Interviewer: How does a binder grip a surface made largely of prolines, aromatic rings and exposed loop backbone? That is the problem at this site on bacterial tRNA-specific adenosine deaminase.

The target sequence is: MAKWPVSPPMQRALELARAAAAVGEVPVGAVVTRGGAVVGEGHNLTRSTSDPTAHAEIVAIRRAAEALGDERLTGCDLHVTLEPCAMCAGAIAHARIARLYYGAPDPKGGAVDHGARVFAHPQCLHVPQVYPGMGEGEAAQLLRGFFAERR

The starting minibinder is: QSEEEEERLFREFERAAEEFERSRGAGAEEYYERVVDLFERLSAIGNRPEIYRVFFRFKRAYEEEEAAAEAAAAQ

Backbone model:
Amino acid sequence: MAKWPVSPPMQRALELARAAAAVGEVPVGAVVTRGGAVVGEGHNLTRSTSDPTAHAEIVAIRRAAEALGDERLTGCDLHVTLEPCAMCAGAIAHARIARLYYGAPDPKGGAVDHGARVFAHPQCLHVPQVYPGMGEGEAAQLLRGFFAERR
Amino acid sequence: QSEEEEERLFREFERAAEEFERSRGAGAEEYYERVVDLFERLSAIGNRPEIYRVFFRFKRAYEEEEAAAEAAAAQ
Repeated sequence: MAKWPVSPPMQRALELARAAAAVGEVPVGAVVTRGGAVVGEGHNLTRSTSDPTAHAEIVAIRRAAEALGDERLTGCDLHVTLEPCAMCAGAIAHARIARLYYGAPDPKGGAVDHGARVFAHPQCLHVPQVYPGMGEGEAAQLLRGFFAERR
Repeated sequence: QSEEEEERLFREFERAAEEFERSRGAGAEEYYERVVDLFERLSAIGNRPEIYRVFFRFKRAYEEEEAAAEAAAAQ
């Protein structure tokens, strides 16, 4: 089987995911870029902040919007280590993210290519281009390791 | 100069991916090595979205050919 390179922004997202694991958070990391430059990043913070909505994608989107001074992240790319859930897919659409790159699929909780398929819904007014599988093996291994340790 | 080199590499990258798609699996290992090298070099220079579009298109085509070859070998 071919071994694929991992893009620099996804490498950074994986670093953030590992940092999340180190502090007991679900190991998901996310990076927002515009023109290749990082404009926002984060990892899962739901436990640390007692905020059930503080998923990596939400944290990164909020930080990018603040850094850019704009509620619309038009032309931005989002790189996230795990397939977004329905909440995050909705946030991605609201932010007008141009392209979504995700790592590991999440058949159970993901809502982009599984489950609710939020971007396919006619009420989703802005749809990013979607590219699954960047760094998938590394992302999946990290998640499996995290949950195995915490049985 | 850097912009000229990036554009030249990107065109080479696009061409290699397109040639592989027409190759029907011929030279797959050589195309894989060339495309991955170009992807890494282009990523080091800058992260334009076109790099990822071409890369994912190639990856999909390559994995489809790899699966077809495995199926044929299984007899």

Designer: Rings offer nonpolar packing, while backbone offers hydrogen bonds, and the binder faces both with its second and third helices. Every structure and outcome here is computed rather than measured.

Interviewer: The first step is Phe58→Met + Lys59→Leu, where both old residues lie against target Trp4. Keep it or drop it?

Designer: Drop it; predicted binding suffers badly. No reliable pose emerges, so I can only suspect a poorer fit around that tryptophan.

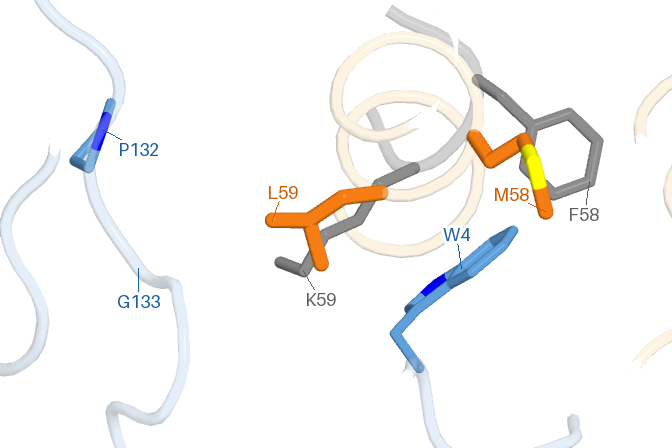
Phe58→Met + Lys59→Leu near target Trp4, Pro132 and Gly133, with old side chains gray, new ones orange and target residues blue. In every panel, a dashed line is a polar contact in that particular model; the text goes by what most predictions agree on, which may be fewer bonds.

Interviewer: Binder Ser43 touches target Pro8, Arg53 grazes target Tyr131, and Phe55 meets target Trp4, Pro5 and Met134. Is binding lost with Ser43→Trp + Arg53→Tyr + Phe55→Val?

Designer: Yes, predicted binding declines steeply. The placement is uncertain; added bulk at 43 or the missing ring at 55 could be responsible.

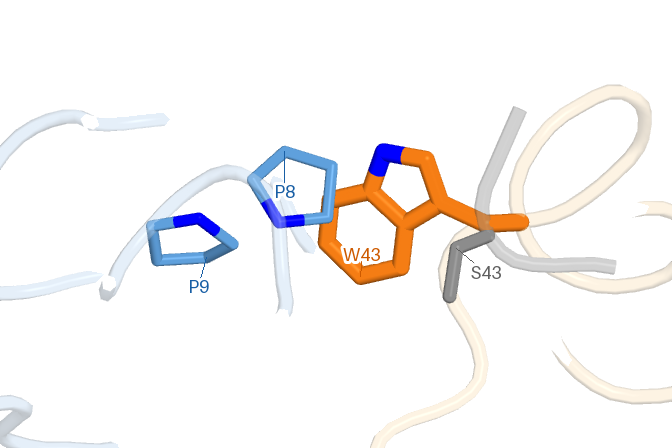
Ser43→Trp beside target Pro8 and Pro9.

Interviewer: Binder Tyr32 touches target Ala2 and Trp4 and hydrogen-bonds to the Lys3 backbone, while Pro49 meets target Arg99. Tyr32→Ser + Pro49→Asp: good idea or bad?

Designer: Bad idea; modelled binding drops sharply. Ser32 has no lasting contact. Asp49 hydrogen-bonds to target Thr33 and the Gly35 and Gly36 backbone, but sits near target Asp77. Repulsion and lost packing may outweigh those bonds.

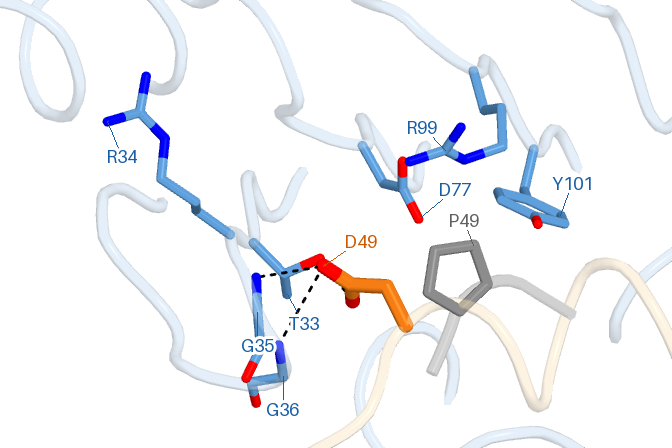
Pro49→Asp among target Thr33, Gly35, Gly36, Asp77 and Arg99.

Interviewer: Would you keep Phe55→Lys alone, replacing the ring against target Trp4, Pro5 and Met134?

Designer: Drop it; computed binding suffers greatly. No dependable pose remains, probably because this nonpolar patch accommodates a charge poorly.

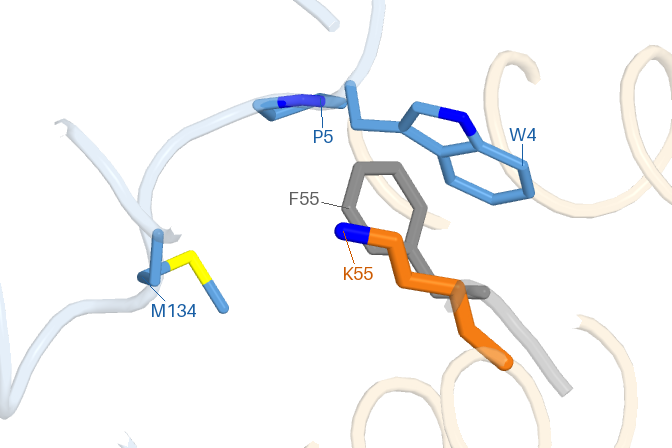
Phe55→Lys beside target Trp4, Pro5 and Met134.

Interviewer: On the second helix, Phe39 covers target Pro5 and Ser7. Is binding lost with Phe39→Gln?

Designer: Yes, predicted binding declines. Gln39 keeps target Pro5 but loses Ser7, suggesting that an amide covers this stretch less well than a ring.

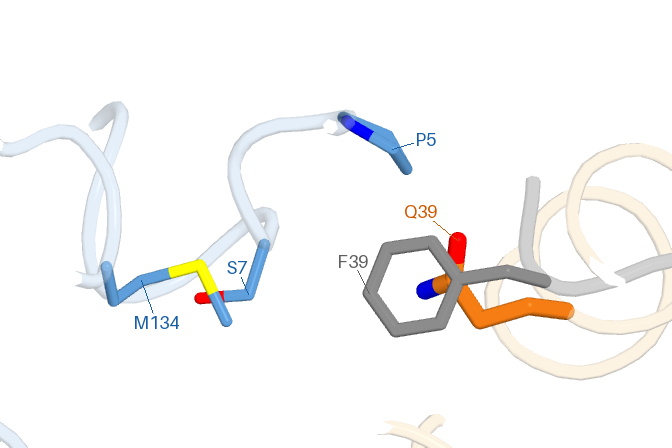
Phe39→Gln near target Pro5, Ser7 and Met134.

Interviewer: The binder's loop residue Asn47 touches target Pro9 and Gly36, and Phe56 meets target Tyr101, Tyr131 and Met134. Is Asn47→Arg + Phe56→Arg a good idea?

Designer: A bad one; expected affinity drops. Arg47 only brushes target Gly35. Arg56 meets target Tyr131 and Pro132 but gives up Tyr101 and Met134. Either loss of packing could matter.

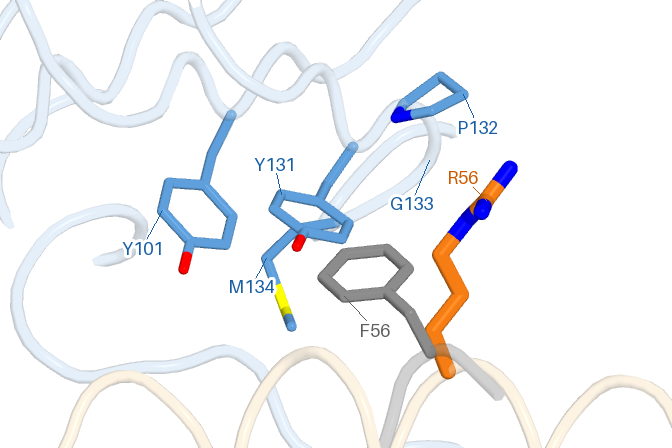
Phe56→Arg near target Tyr101, Tyr131, Pro132 and Met134.

Interviewer: Binder Phe39 covers target Pro5 and Ser7, Tyr62 touches target Ala2 and Trp4, and Glu66 hydrogen-bonds to that alanine's backbone. Keep or drop Phe39→Leu + Tyr62→Arg + Glu66→Arg?

Designer: Drop it; predicted binding is far weaker. Without a trustworthy pose, I can't say which swap does the damage.

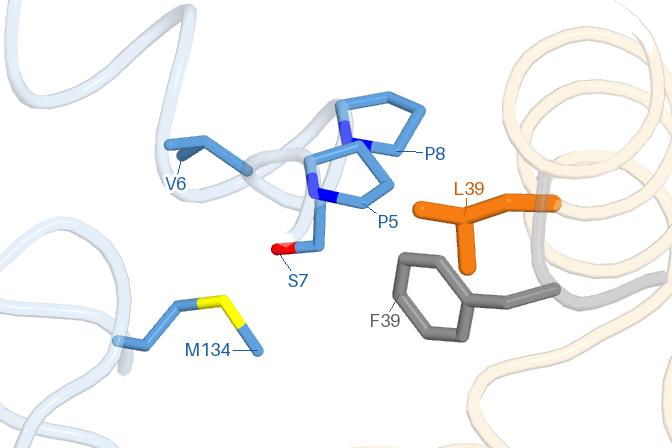
Phe39→Leu near target Pro5, Ser7 and Met134.

Interviewer: On the third helix, Lys59 rests against target Trp4. Is binding lost with Lys59→Arg?

Designer: No, the prediction is a gain, and this becomes the running best. Arg59 keeps target Trp4, hydrogen-bonds to the Gly133 backbone and forms a salt bridge with Glu136. Its broad guanidinium group probably spans partners that lysine struggles to reach together.

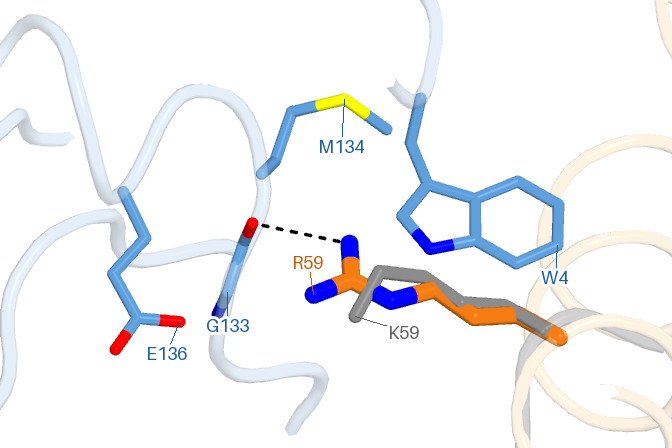
Lys59→Arg with target Trp4, Gly133 and Glu136.

Interviewer: Glu40→Ala + Asn47→Glu + Arg59→Val replaces that arginine, along with Glu40 on target Pro5 and Asn47, now hydrogen-bonded to the target's Gly36 backbone. Good idea or bad?

Designer: Bad idea; computed binding drops a long way. Val59 retains only target Trp4, Ala40 loses steady contact, and Glu47 merely skims target Gly35 and Gly36. The lost polar bonds likely contribute.

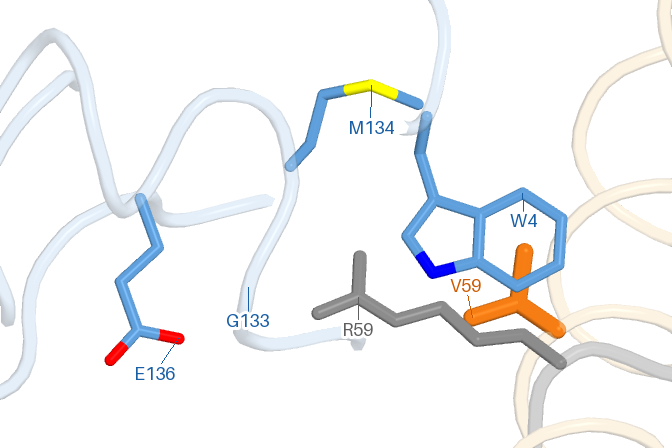
Arg59→Val near target Trp4, Gly133 and Glu136.

Interviewer: Would you keep Ile51→Thr + Arg59→Lys + Glu63→Leu? Besides the arginine, it changes Ile51, which has no stable contact, and Glu63, which hydrogen-bonds to target Trp4.

Designer: Drop it; predicted binding suffers heavily. Lys59 holds target Trp4 and Gly133 without the salt bridge, and Leu63 touches the tryptophan without hydrogen bonding. Both losses may count.

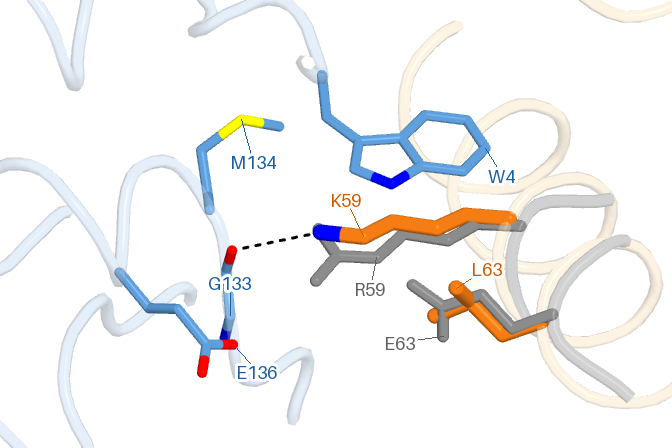
Arg59→Lys + Glu63→Leu near target Trp4, Gly133 and Glu136.

Interviewer: Binder Tyr32 holds target Ala2, Lys3 and Trp4, while Phe56 meets target Tyr101, Tyr131 and Met134. Is binding lost with Tyr32→Val + Phe56→Tyr?

Designer: Yes, modelled binding declines sharply. Val32 hardly reaches the target, and Tyr56 trades target Tyr101 and Met134 for Pro132. The hydroxyl may fit poorly, though its effect isn't isolated.

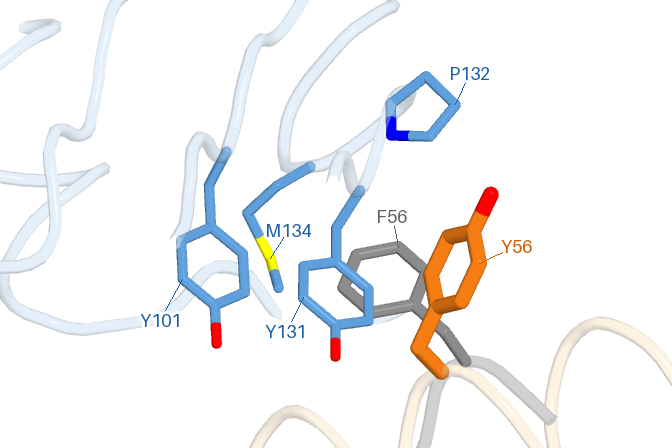
Phe56→Tyr near target Tyr101, Tyr131, Pro132 and Met134.

Interviewer: Phe39→Leu + Pro49→Ala + Phe56→Val alters the contacts with target Pro5 and Ser7, with Arg99, and with that same tyrosine patch. Good idea or bad?

Designer: Bad idea; expected affinity plunges. No convincing pose appears, perhaps because the smaller side chains together remove too much packing surface.

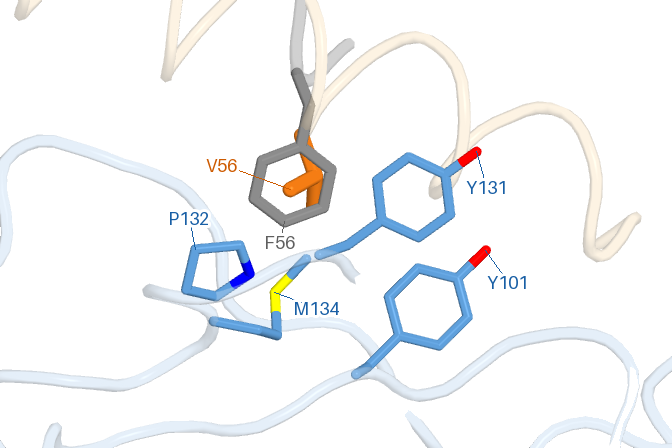
Phe56→Val near target Tyr101, Tyr131 and Met134.

Interviewer: Binder Glu40 touches target Pro5, and Arg59 links target Trp4, Gly133 and Glu136. Keep or drop Glu40→Met + Arg59→Gln?

Designer: Drop it; predicted binding suffers severely. Met40 adds target Pro8, but Gln59 keeps only target Trp4, and binder Phe56 leaves both target tyrosines. The arginine's bonds may help seat the third helix.

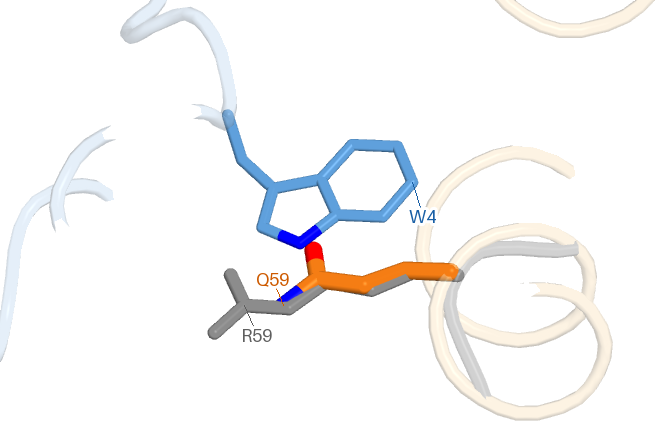
Arg59→Gln beside target Trp4, with the old binder laid onto the new pose.

Interviewer: Binder Ala68 has no regular target partner. Is binding lost with Ala68→Arg?

Designer: No, it's predicted to be roughly preserved, and the running best stays. Arg68 finds no steady partner either, which likely explains it.

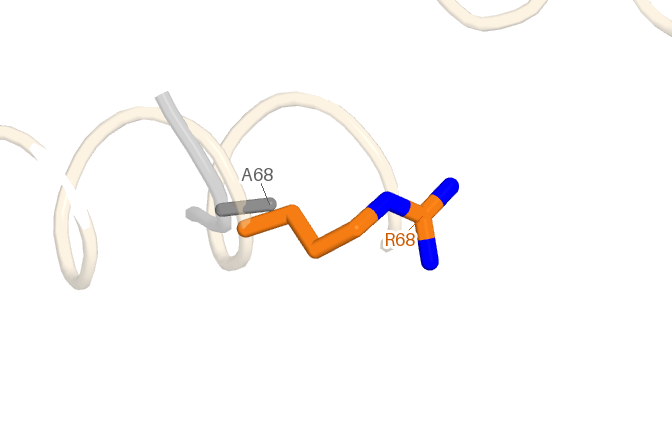
Ala68→Arg, with no target residue close enough to draw.

Interviewer: Binder Tyr32 holds target Ala2 through Trp4, Ser43 touches target Pro8, and Tyr52 meets target Ser7, Tyr101 and Met134. Tyr32→Lys + Ser43→Thr + Tyr52→Phe: good idea or bad?

Designer: Good idea; predicted affinity rises, and all three swaps enter the running best. Lys32 keeps target Trp4, Thr43 keeps target Pro8, and Phe52 keeps target Ser7 and Tyr101. The contacts don't explain the gain, though an added methyl and a removed hydroxyl may suit this surface.

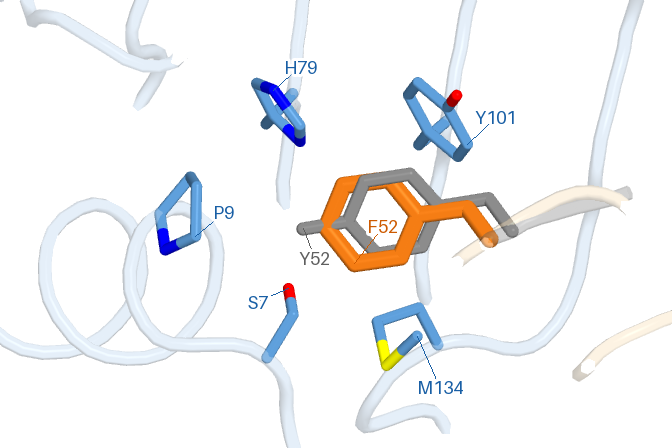
Tyr52→Phe near target Ser7, Tyr101 and Met134.

Interviewer: Here Glu40 touches target Pro5, and Arg59 holds target Trp4 and the Gly133 backbone. Would you keep Glu40→Val + Arg59→Asn?

Designer: Drop it; computed binding is far poorer. The pose is unresolved, but asparagine may be too short to replace arginine.

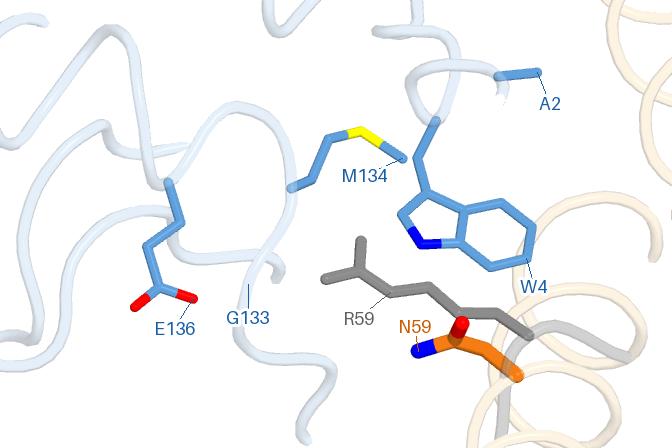
Arg59→Asn near target Trp4, Gly133 and Glu136.

Interviewer: Binder Lys32 touches target Trp4, Pro49 meets target Arg99, and Phe55 covers target Trp4, Pro5 and Met134. Is binding lost with Lys32→Arg + Pro49→Ala + Phe55→Val?

Designer: Yes, predicted binding declines steeply, with no credible pose. That fits a need for the ring at 55, although the other swaps may contribute.

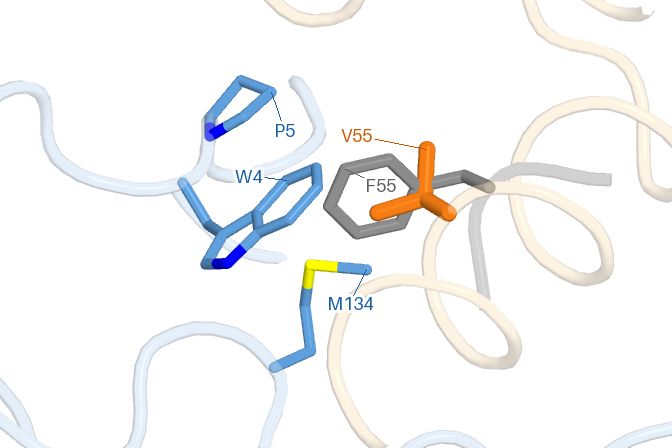
Phe55→Val beside target Trp4, Pro5 and Met134.

Interviewer: Binder Phe52 lies against target Ser7 and Tyr101. Is Phe52→Leu a good idea?

Designer: No; modelled binding drops. Leu52 retains target Tyr101 but loses Ser7, and binder Glu40 and Asn47 lose their proline contacts. A ring probably fills this space better.

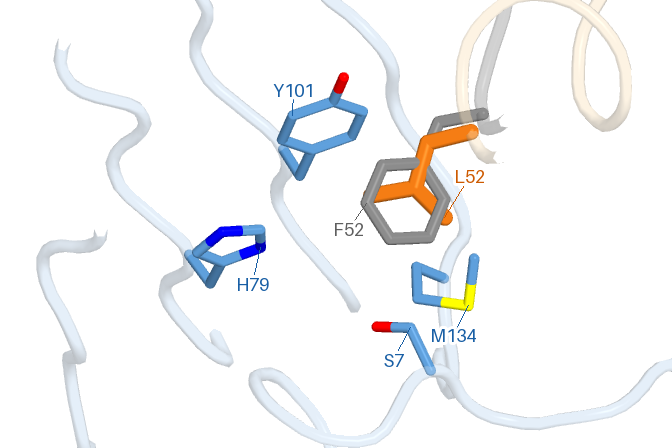
Phe52→Leu near target Ser7 and Tyr101.

Interviewer: Binder Val36 touches target Trp4 and Pro5, and Asn47 now meets target Pro8 and Pro9. Keep or drop Val36→Asp + Asn47→Leu?

Designer: Keep it; predicted binding improves, giving a new running best. Asp36 retains target Pro5, and Leu47 sits against target Pro9 and Gly36. Binder Lys32 gains a hydrogen bond to the target's Lys3 backbone, and Phe52 reaches target Met134. Leucine may suit the proline surface, but neither swap earns the credit alone.

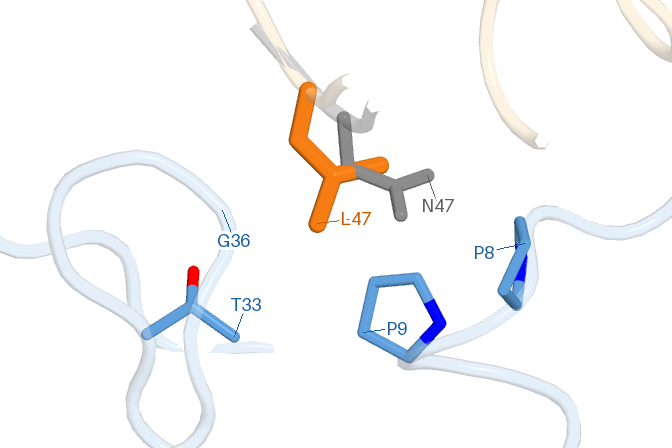
Asn47→Leu near target Pro8, Pro9 and Gly36.

Interviewer: Which design is best overall?

Designer: The one carrying Tyr32→Lys + Val36→Asp + Ser43→Thr + Asn47→Leu + Tyr52→Phe + Lys59→Arg. It is predicted to bind far better than the start, with a confidently modelled interface.

Its sequence is: QSEEEEERLFREFERAAEEFERSRGAGAEEYKERVDDLFERLTAIGLRPEIFRVFFRFRRAYEEEEAAAEAAAAQ

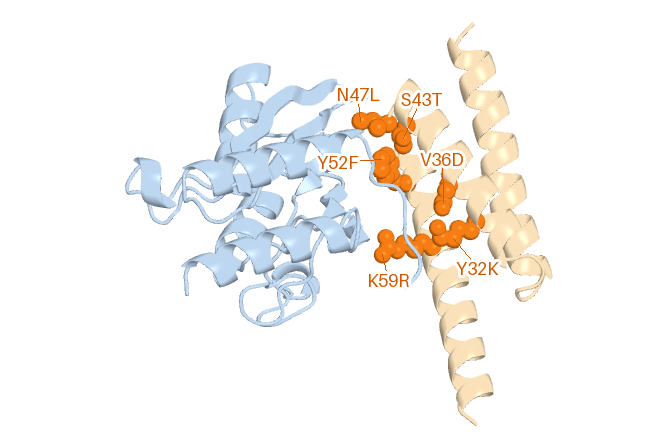
The final complex, with the target pale blue, the binder pale orange and side chains that differ from the start as orange spheres.

Interviewer: So what does this target want from a binder?

Designer: The predictions favor phenylalanines at binder positions 39, 52, 55 and 56, covering target Trp4, Pro5, Ser7, Tyr101, Tyr131 and Met134. Single swaps support the first three, while the case for 56 rests on combined steps. They also favor arginine at 59, which lies on target Trp4 while reaching Gly133 and Glu136. Binder Lys32, Phe58, Tyr62 and Glu63 complete the surround of that tryptophan.

Near target Pro8 and Pro9, they favor binder Thr43 and Leu47, though only as parts of combinations. They argue against shrinking the central rings or making them polar, against replacing Arg59 and, more tentatively, against placing an acid beside target Asp77.